Mutating an antibody Fv against an actinomycete nitroreductase/quinone reductase family protein

Target sequence: MTLEVPGRRTRRTTAVPLALAEHEGERYLVAILGADTHWVRNVHANGNRGVLRRGRRETVQLEEVDPGDSAPILRHYLTCAPGARPHLPVDQRAALEDFERIAPQFPVFRLSTDIPVTEKNPRDDFESGEERT

Starting Fv: VH: EVQLQQSGVELVRAGSSVKMSCKASGYTFTDYAMNWVKQRPGQGLEWIGYNIPEVDKTTYNEKFKGKTTLTVDKSSNTAYMQLRSLTSEDSAVYFCARLPLFGPESEFDYWGQGTTLTVSS VL: DIQMTQIPSSLSASLGDRVSISCRASQDIYNSVNWYQQKPDGTIKLLIYFTNKLQSGVPSRFSGSGSGTDYSLTISNLEQEDIATYFCQQVQKLPFTFGGGTKLEIK

In silico complex, binder last:
């Protein structure tokens, strides 16, 4: 799949092929080259938003997971994204503590569909946990 | 139309240094790591290391640290390998090969034609 | 480092034959194995990646299989152009390592 985001300097659209991981109902991207990777810096410069292209285009928010919470996601990522394996100093069989040690080096982003604010009902505080058909 | 064009045959004296090149075309240079691989006559393949142009980071096989320096010039889409303190053990064919950084798998999908290095005493 | 033991080191077969080449890894590599062909002129190309995925432009008579530590490349209906040396490679963990190679000759 591809993440599209405006370049932070040129403002032209950049496109990066990235492996997407699904874990416990959430979608994640991992910066396997670290925080200094261009797509990470471009995402931050674009308000933590981008466009996910997987046949169809989806506008997404990218929320960085606290490194204290990202270790299980990193271990799962190595299972479902083989292209990442050479870039991490641990393998998918390593103890969770080993992933906790390296987690600050590999930012993890949770993806969600970007929802326009103008569609919120001003009387509702929040809708959570309810499904509509 | 992806091409990796390597520099020509090298004949050099023991104790000297050599720098060879791998010029890339037909793809976005920063989307791939550039790998270097050694093949001694009649022998298998050894991974030397790679450079990641996206972040200008180099990773070496420990066996080749101190022997080699891997660099890139992003303006010319060219990767370089320098070998120093040459001995007869360095006589080999050297390949460059690209590795996708962000793809779902890890494979060397395109290789250069090889550069033959002969080290004379 | 992960050692890749490739057998046989050489192989002689007839046109139209089916042959298999084996690679064993010193530890589980989770299907992260590639296969390469080196022609007699020294040029190298990718045949198979991630155990069994066929590279674009490679004939379907090439196939890969395996799991865990044991992997193989199969060439069916051998053709003259298949005269080459074949290498496996693990890409699970750095340093990347290759099998010792299998030189294929046709009688």
């Amino acid at each position: 799949m591809t993440l599209e985001v405006p370049g932070r300097r040129t403002r032209r659209t950049t496109a990066v092929p990235l492996a997407l991981a699904e874990h416990e109902g959430e979608r994640y991207l991992v910066a396997i080259l670290g925080a200094d990777t261009h797509w990470v810096r471009n995402v931050h410069a674009n308000g933590n938003r981008g466009v996910l292209r997987r046949g169809r285009r989806e506008t997404v928010q990218l929320e960085e997971v606290d490194p204290g919470d990202s270790a299980p996601i990193l271990r799962h990522y190595l299972t479902c994204a083989p292209g990442a394996r050479p870039h991490l100093p641990v393998d998918q069989r390593a103890a969770l503590e080993d992933f906790e040690r390296i987690a600050p080096q590999f930012p993890v982003f949770r993806l969600s569909t970007d929802i326009p604010v103008t569609e919120k009902n001003p009387r509702d505080d929040f809708e959570s946990g309810e499904e509509r058909t | 139309e992806v091409q990796l064009q390597q520099s020509g045959v090298e004949l050099v004296r023991a104790g000297s240094s050599v720098k060879m090149s791998c010029k890339a075309s037909g793809y976005t240079f920063t989307d791939y790591a550039m790998n270097w691989v050694k093949q001694r006559p009649g022998q298998g393949l050894e991974w030397i290391g790679y450079n990641i142009p996206e972040v200008d980071k180099t990773t070496y096989n420990e066996k080749f640290k101190g022997k080699t320096t891997l660099t890139v010039d992003k303006s010319s889409n060219t990767a370089y390998m320098q070998l120093r303190s040459l001995t007869s053990e360095d006589s080999a064919v050297y390949f460059c090969a690209r590795l996708p950084l962000f793809g779902p798998e890890s494979e060397f999908d395109y290789w250069g034609q090889g550069t033959t290095l002969t080290v004379s005493s | 480092d992960i050692q890749m033991t490739q057998i046989p080191s050489s192989l002689s077969a007839s046109l139209g034959d089916r042959v298999s080449i084996s690679c064993r890894a010193s530890q589980d590599i989770y299907n992260s194995v590639n296969w390469y062909q080196q022609k007699p002129d020294g040029t190298i190309k990718l045949l198979i990646y991630f155990t069994n995925k066929l590279q674009s432009g490679v004939p379907s008579r090439f196939s890969g299989s395996g799991s865990g530590t044991d992997y193989s490349l199969t060439i069916s209906n051998l053709e003259q152009e298949d005269i080459a040396t074949y290498f496996c490679q693990q890409v699970q963990k750095l340093p990347f390592t290759f099998g010792g190679g299998t030189k294929l000759e046709i009688k």

The site takes in a strand from Ala15 to Leu18, loop residues Leu33 and Thr37 beside helical His38, a largely helical stretch from Pro82 to His87, and a loop bearing Gln92 and Arg93. The heavy chain (HC) mainly covers the strand, Leu33 and His38, while the light chain (LC) faces Pro82, Arg85, Pro86 and the Arg93 loop. Antibody residues carry HC or LC and are numbered sequentially along each chain; unprefixed residues are the target's. All structures and binding effects here are computed, and none is measured.

We begin with HC D31N + E54D. HC Asp31 has no steady contact, while HC Glu54 lies against Thr37 and His38, hydrogen bonding to the His38 backbone. Predicted affinity is higher than at the start, and this becomes the running best. HC Asn31 bonds to the Ala15 backbone, and HC Asp54 keeps the old contacts while adding a main-chain bond to His38. The shorter acid may let CDR-H2 settle closer, though either mutation could be responsible.

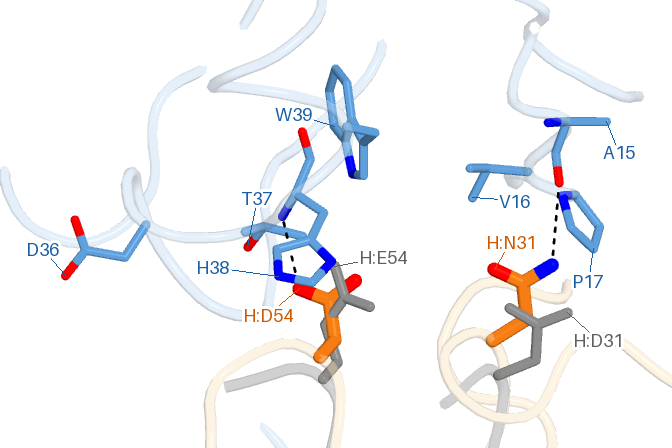
HC E54D and D31N near target Ala15, Thr37 and His38, with old side chains gray, new ones orange and target residues blue. Each close-up shows one of several predicted models, with close polar atoms joined by dashes; a bond that most other predictions lack is treated as absent in the text.

In HC Y50W + G103E with LC Y30D, the outgoing HC Tyr50 hydrogen bonds to His87, and HC Gly103 only grazes the target. LC Tyr30 touches Gln92 and Arg93 and bonds through its backbone to Arg85. The modelled grip tightens, and all three are carried forward. HC Trp50 rests on His87, HC Glu103 meets Pro17, and LC Asp30 adds a salt bridge to Arg85 and a hydrogen bond to Gln92. An acid plausibly suits this arginine-bearing patch, but its share is not isolated.

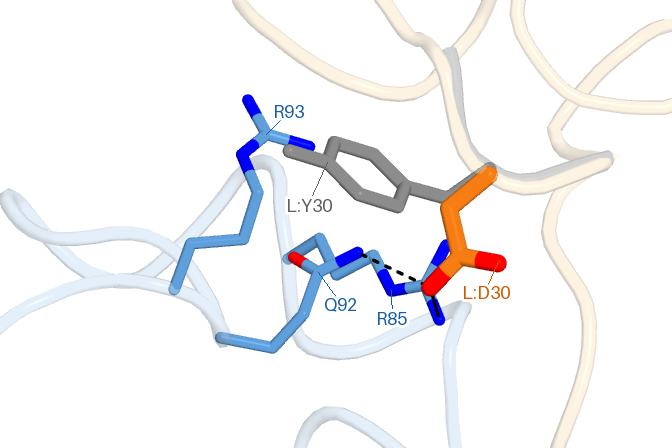
LC Y30D with target Arg85, Gln92 and Arg93.

HC E103F + LC F50Y changes two residues that lie against prolines, Pro17 and Pro82 respectively. Introduce the pair and what you get is essentially no shift in predicted binding, so the running best stays. Both new rings keep the same partners. Apparently Pro17 needs no charge opposite it, and the added hydroxyl finds nothing to do.

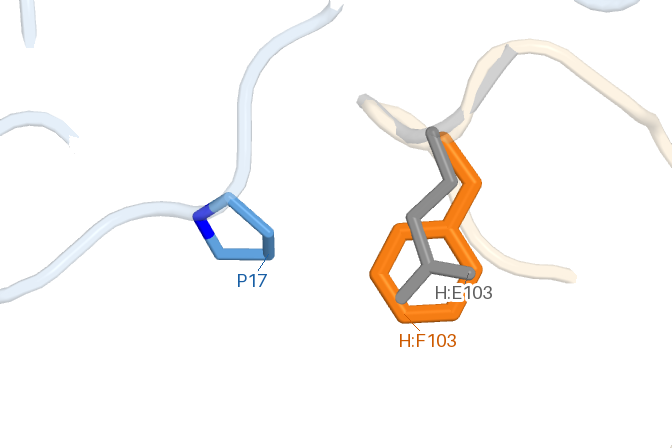
HC E103F with target Pro17.

HC W50Y + LC Q92Y restores tyrosine against His87 and replaces a glutamine that hydrogen bonds to Arg85 and Gln92. The computed verdict is neutral for binding, and neither is kept. HC Tyr50 regains its His87 bond, and LC Tyr92 bonds to Asp91, Gln92 and Arg93, but HC Asp54 loses some hold on Thr37 and His38. The changes may cancel; new hydrogen bonds need not pay when water must be displaced to form them.

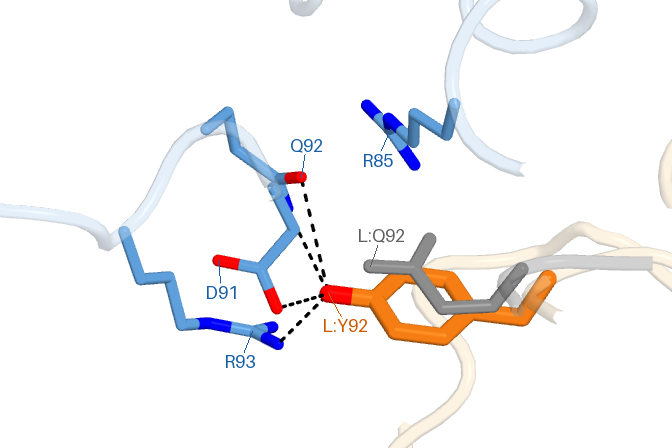
LC Q92Y with target Arg85, Asp91, Gln92 and Arg93.

HC N31K + LC F96M alters an asparagine that now just brushes the strand and a phenylalanine seated on Pro86. Predicted binding is down against the running best. HC Lys31 reaches the Ala15 backbone, but LC Met96 has no steady contact, and HC Phe102 loses a backbone bond to Ala19. I suspect the missing ring, since aromatic faces pair well with proline, though the lysine could contribute.

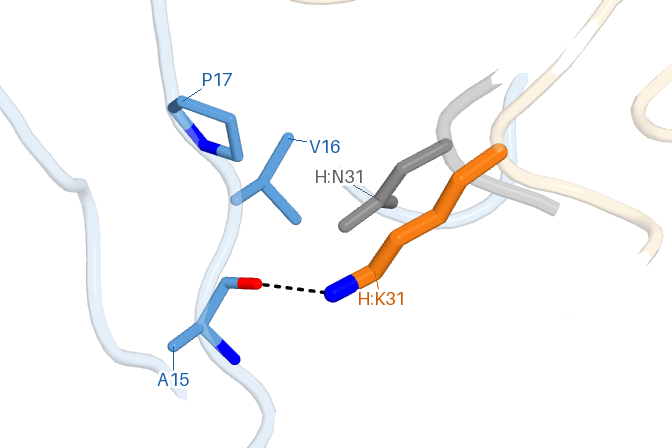
HC N31K with target Ala15, Val16 and Pro17.

HC D54K + LC L94F reverses the charge of the aspartate bonded to Thr37 and His38 and enlarges a leucine touching Pro86. In terms of predicted binding, this is a large step backward. The complex cannot be placed reliably, so there are no new contacts to read. An acid suits the backbone amides at the start of a helix, as around His38, and lysine would not; crowding at Pro86 is also possible.

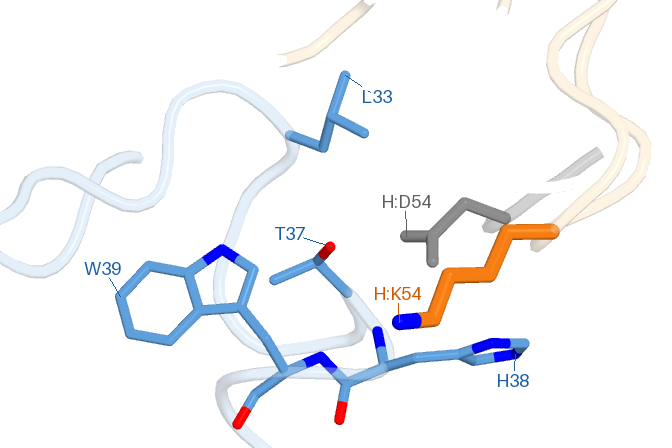
HC D54K, overlaid on the earlier design's pose, with target Leu33, Thr37, His38 and Trp39.

With HC W50P + V55R, we replace the ring on His87 and a valine touching Leu33 and Thr37. Predicted affinity is far lower than the running best's. HC Pro50 makes no lasting contact, HC Arg55 hardly reaches Leu33, and HC Asp54 loses part of its hydrogen bonding. Proline may distort the strand supporting CDR-H2, and arginine is a poor partner for leucine.

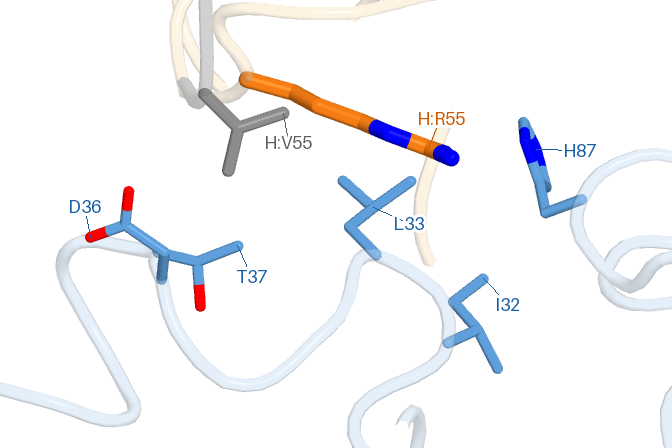
HC V55R with target Leu33, Asp36, Thr37 and His87.

HC I52A + LC F50V shrinks the side chains resting on Leu33 and Pro82, respectively. The modelled grip loosens. HC Ala52 only skims Leu33, LC Val50 loses steady contact, and HC Asp54 again gives up bonds. The simplest reading is that less nonpolar surface is buried, at either site or both.

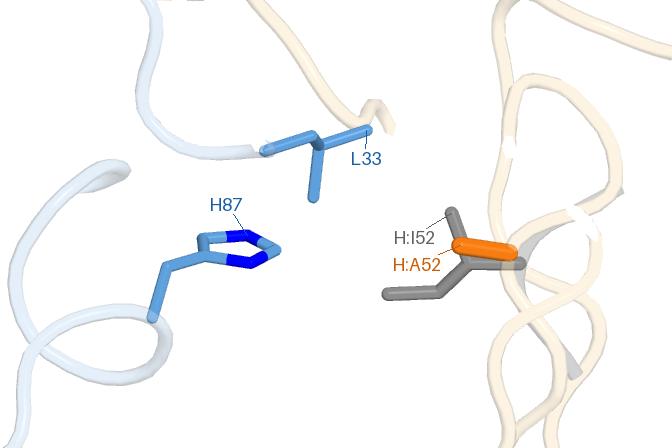
HC I52A with target Leu33 and His87.

HC N31L + D54H swaps the asparagine near the strand and the aspartate at Thr37 and His38. What you get is a predicted decline in binding. HC Leu31 finds no steady partner, and HC His54 still fits against the site but keeps only the bond to the His38 backbone. HC Phe102 also loses Ala19 and Trp39. This is consistent with a preference for a small acid at HC 54, without proving it.

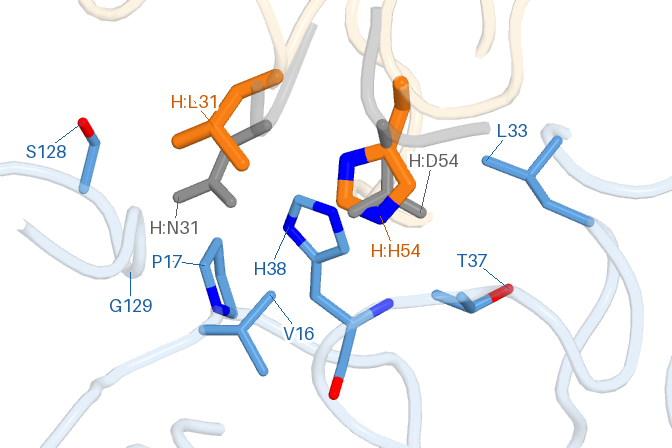
HC D54H and N31L with target Val16, Pro17, Leu33, Thr37 and His38.

HC I52Y + E103F puts rings in place of the isoleucine on Leu33 and the glutamate on Pro17. The computed verdict is destabilizing for binding. Both rings retain those partners, but HC Asp54 loses contact with Leu33 and Thr37. Since HC E103F appeared earlier in a neutral pair, the likelier cause is HC Tyr52, whose bulk may displace its neighbor.

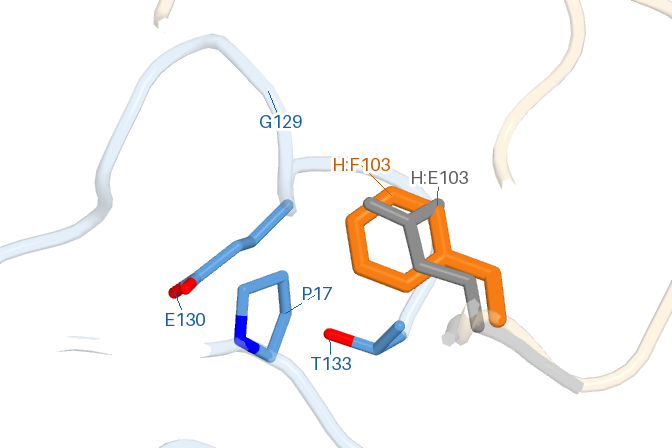
HC E103F with target Pro17, Gly129, Glu130 and Thr133.

HC I52T + D54T with LC D30T puts threonine at the Leu33 contact, the Thr37 and His38 contact, and the Arg85 salt bridge. Predicted binding is far down against the running best. No trustworthy pose emerges, so contacts cannot apportion the loss. Removing both acids along with some nonpolar bulk probably weakens several anchors at once.

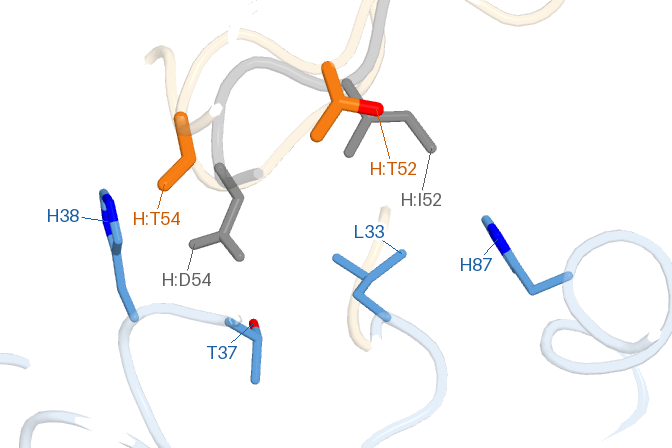
HC D54T and I52T, overlaid on the earlier design's pose, with target Leu33, Thr37, His38 and His87.

HC P104E + E105Y changes a proline that touches Ala19 and bonds backbone to backbone with Gly83, and a glutamate that scarcely meets Gly83. In terms of predicted binding, this is an improvement, and it becomes the running best. HC Glu104 preserves the proline's contacts, while HC Tyr105 settles on Pro82. That added ring is a plausible source of the gain, although removing proline may also relax the loop. HC Asp54 sheds some hydrogen bonds here too, so they are evidently not all essential.

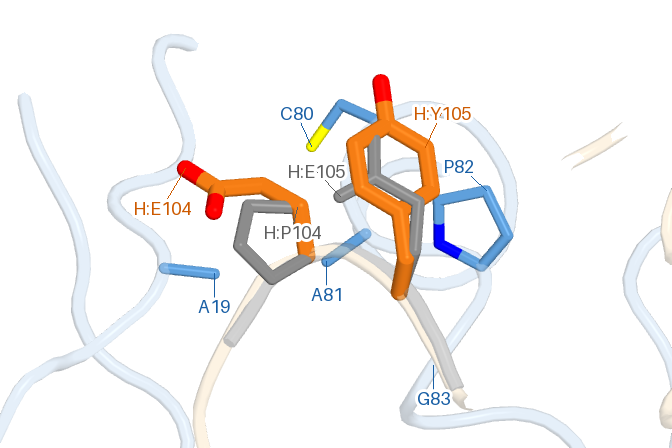
HC P104E and E105Y with target Ala19, Pro82 and Gly83.

HC T30D + LC D28S replaces a threonine against His38 and an aspartate salt-bridged to Arg93. Predicted affinity is similar to the running best's, and the pair is not kept. HC Asp30 gains a hydrogen bond to His38, while LC Ser28 almost lets go of Arg93. These may offset each other, or both may matter little.

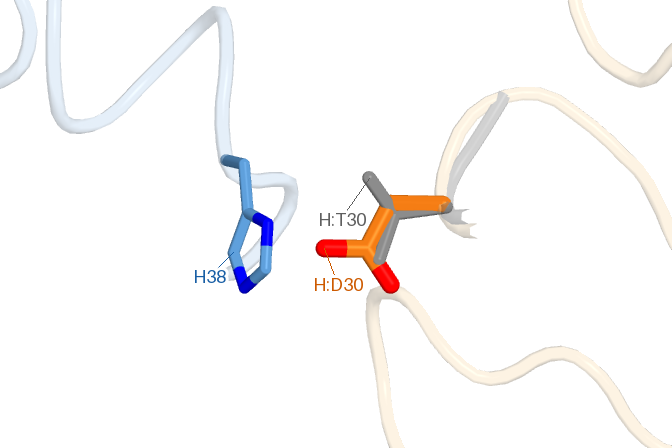
HC T30D with target His38.

LC D28W + S32N changes that same Arg93 partner and a serine hydrogen bonded to Arg85. The modelled grip neither tightens nor loosens, leaving the running best in place. LC Trp28 lies against Gln92 and Arg93, and LC Asn32 bonds to the Pro82 backbone instead. With serine and tryptophan both accommodated at LC 28, its salt bridge looks dispensable.

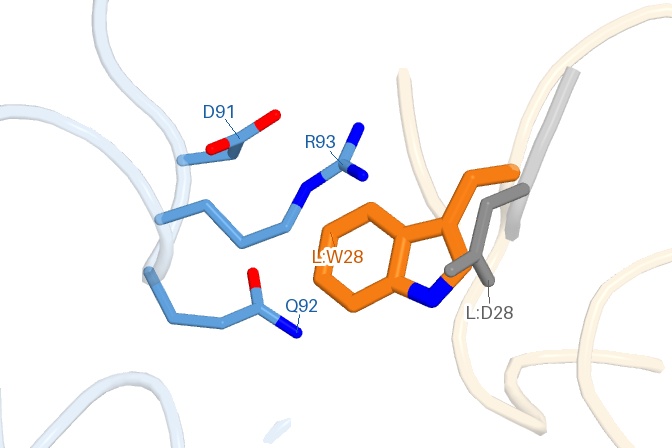
LC D28W with target Asp91, Gln92 and Arg93.

LC D30E + F50L lengthens the acid paired with Arg85 and replaces the ring on Pro82. What you get is a decline in predicted binding. LC Glu30 moves its salt bridge to Arg93, LC Leu50 still touches Pro82, and LC Gln92 loses its bond to the target's Gln92. Glutamate may overshoot the better partner, or leucine may cover proline less well than a ring.

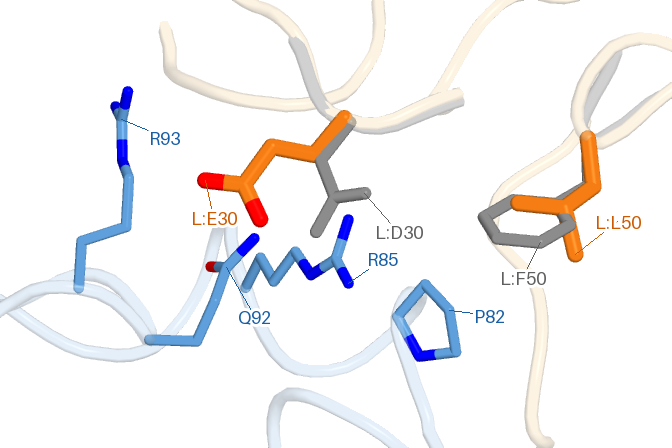
LC D30E and F50L with target Pro82, Arg85, Gln92 and Arg93.

The best design overall carries HC D31N + Y50W + E54D + G103E + P104E + E105Y and LC Y30D. It is predicted to bind far better than the start, with a confidently modelled interface.

Final Fv: VH: EVQLQQSGVELVRAGSSVKMSCKASGYTFTNYAMNWVKQRPGQGLEWIGWNIPDVDKTTYNEKFKGKTTLTVDKSSNTAYMQLRSLTSEDSAVYFCARLPLFEEYSEFDYWGQGTTLTVSS VL: DIQMTQIPSSLSASLGDRVSISCRASQDIDNSVNWYQQKPDGTIKLLIYFTNKLQSGVPSRFSGSGSGTDYSLTISNLEQEDIATYFCQQVQKLPFTFGGGTKLEIK

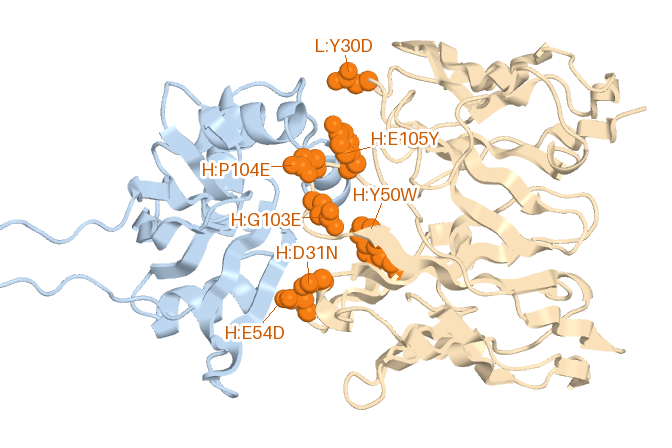
The final complex, target pale blue and binder pale orange, with side chains that differ from the start as orange spheres.

Bearing in mind that the mutations always came in groups, the predictions favor short acids at two anchors: HC Asp54 at Thr37 and His38, and LC Asp30 at Arg85. They favor rings against the helical stretch, with HC Tyr105 and phenylalanine or tyrosine at LC 50 on Pro82, LC Phe96 beside LC Leu94 on Pro86, and tryptophan or tyrosine at HC 50 on His87. Leu33 seems to want medium aliphatic partners, here HC Ile52, Val55 and Leu101. HC Phe102, never mutated, spans Val16, Leu18, Leu33 and Trp39, and HC Asn31 offers a bond to the strand. HC 30 and 103 and LC 28, 32 and 92 appear more forgiving. The predictions argue against removing or lengthening the anchoring acids, trading the rings for aliphatic side chains or proline, and putting tiny, bulky or charged residues against Leu33.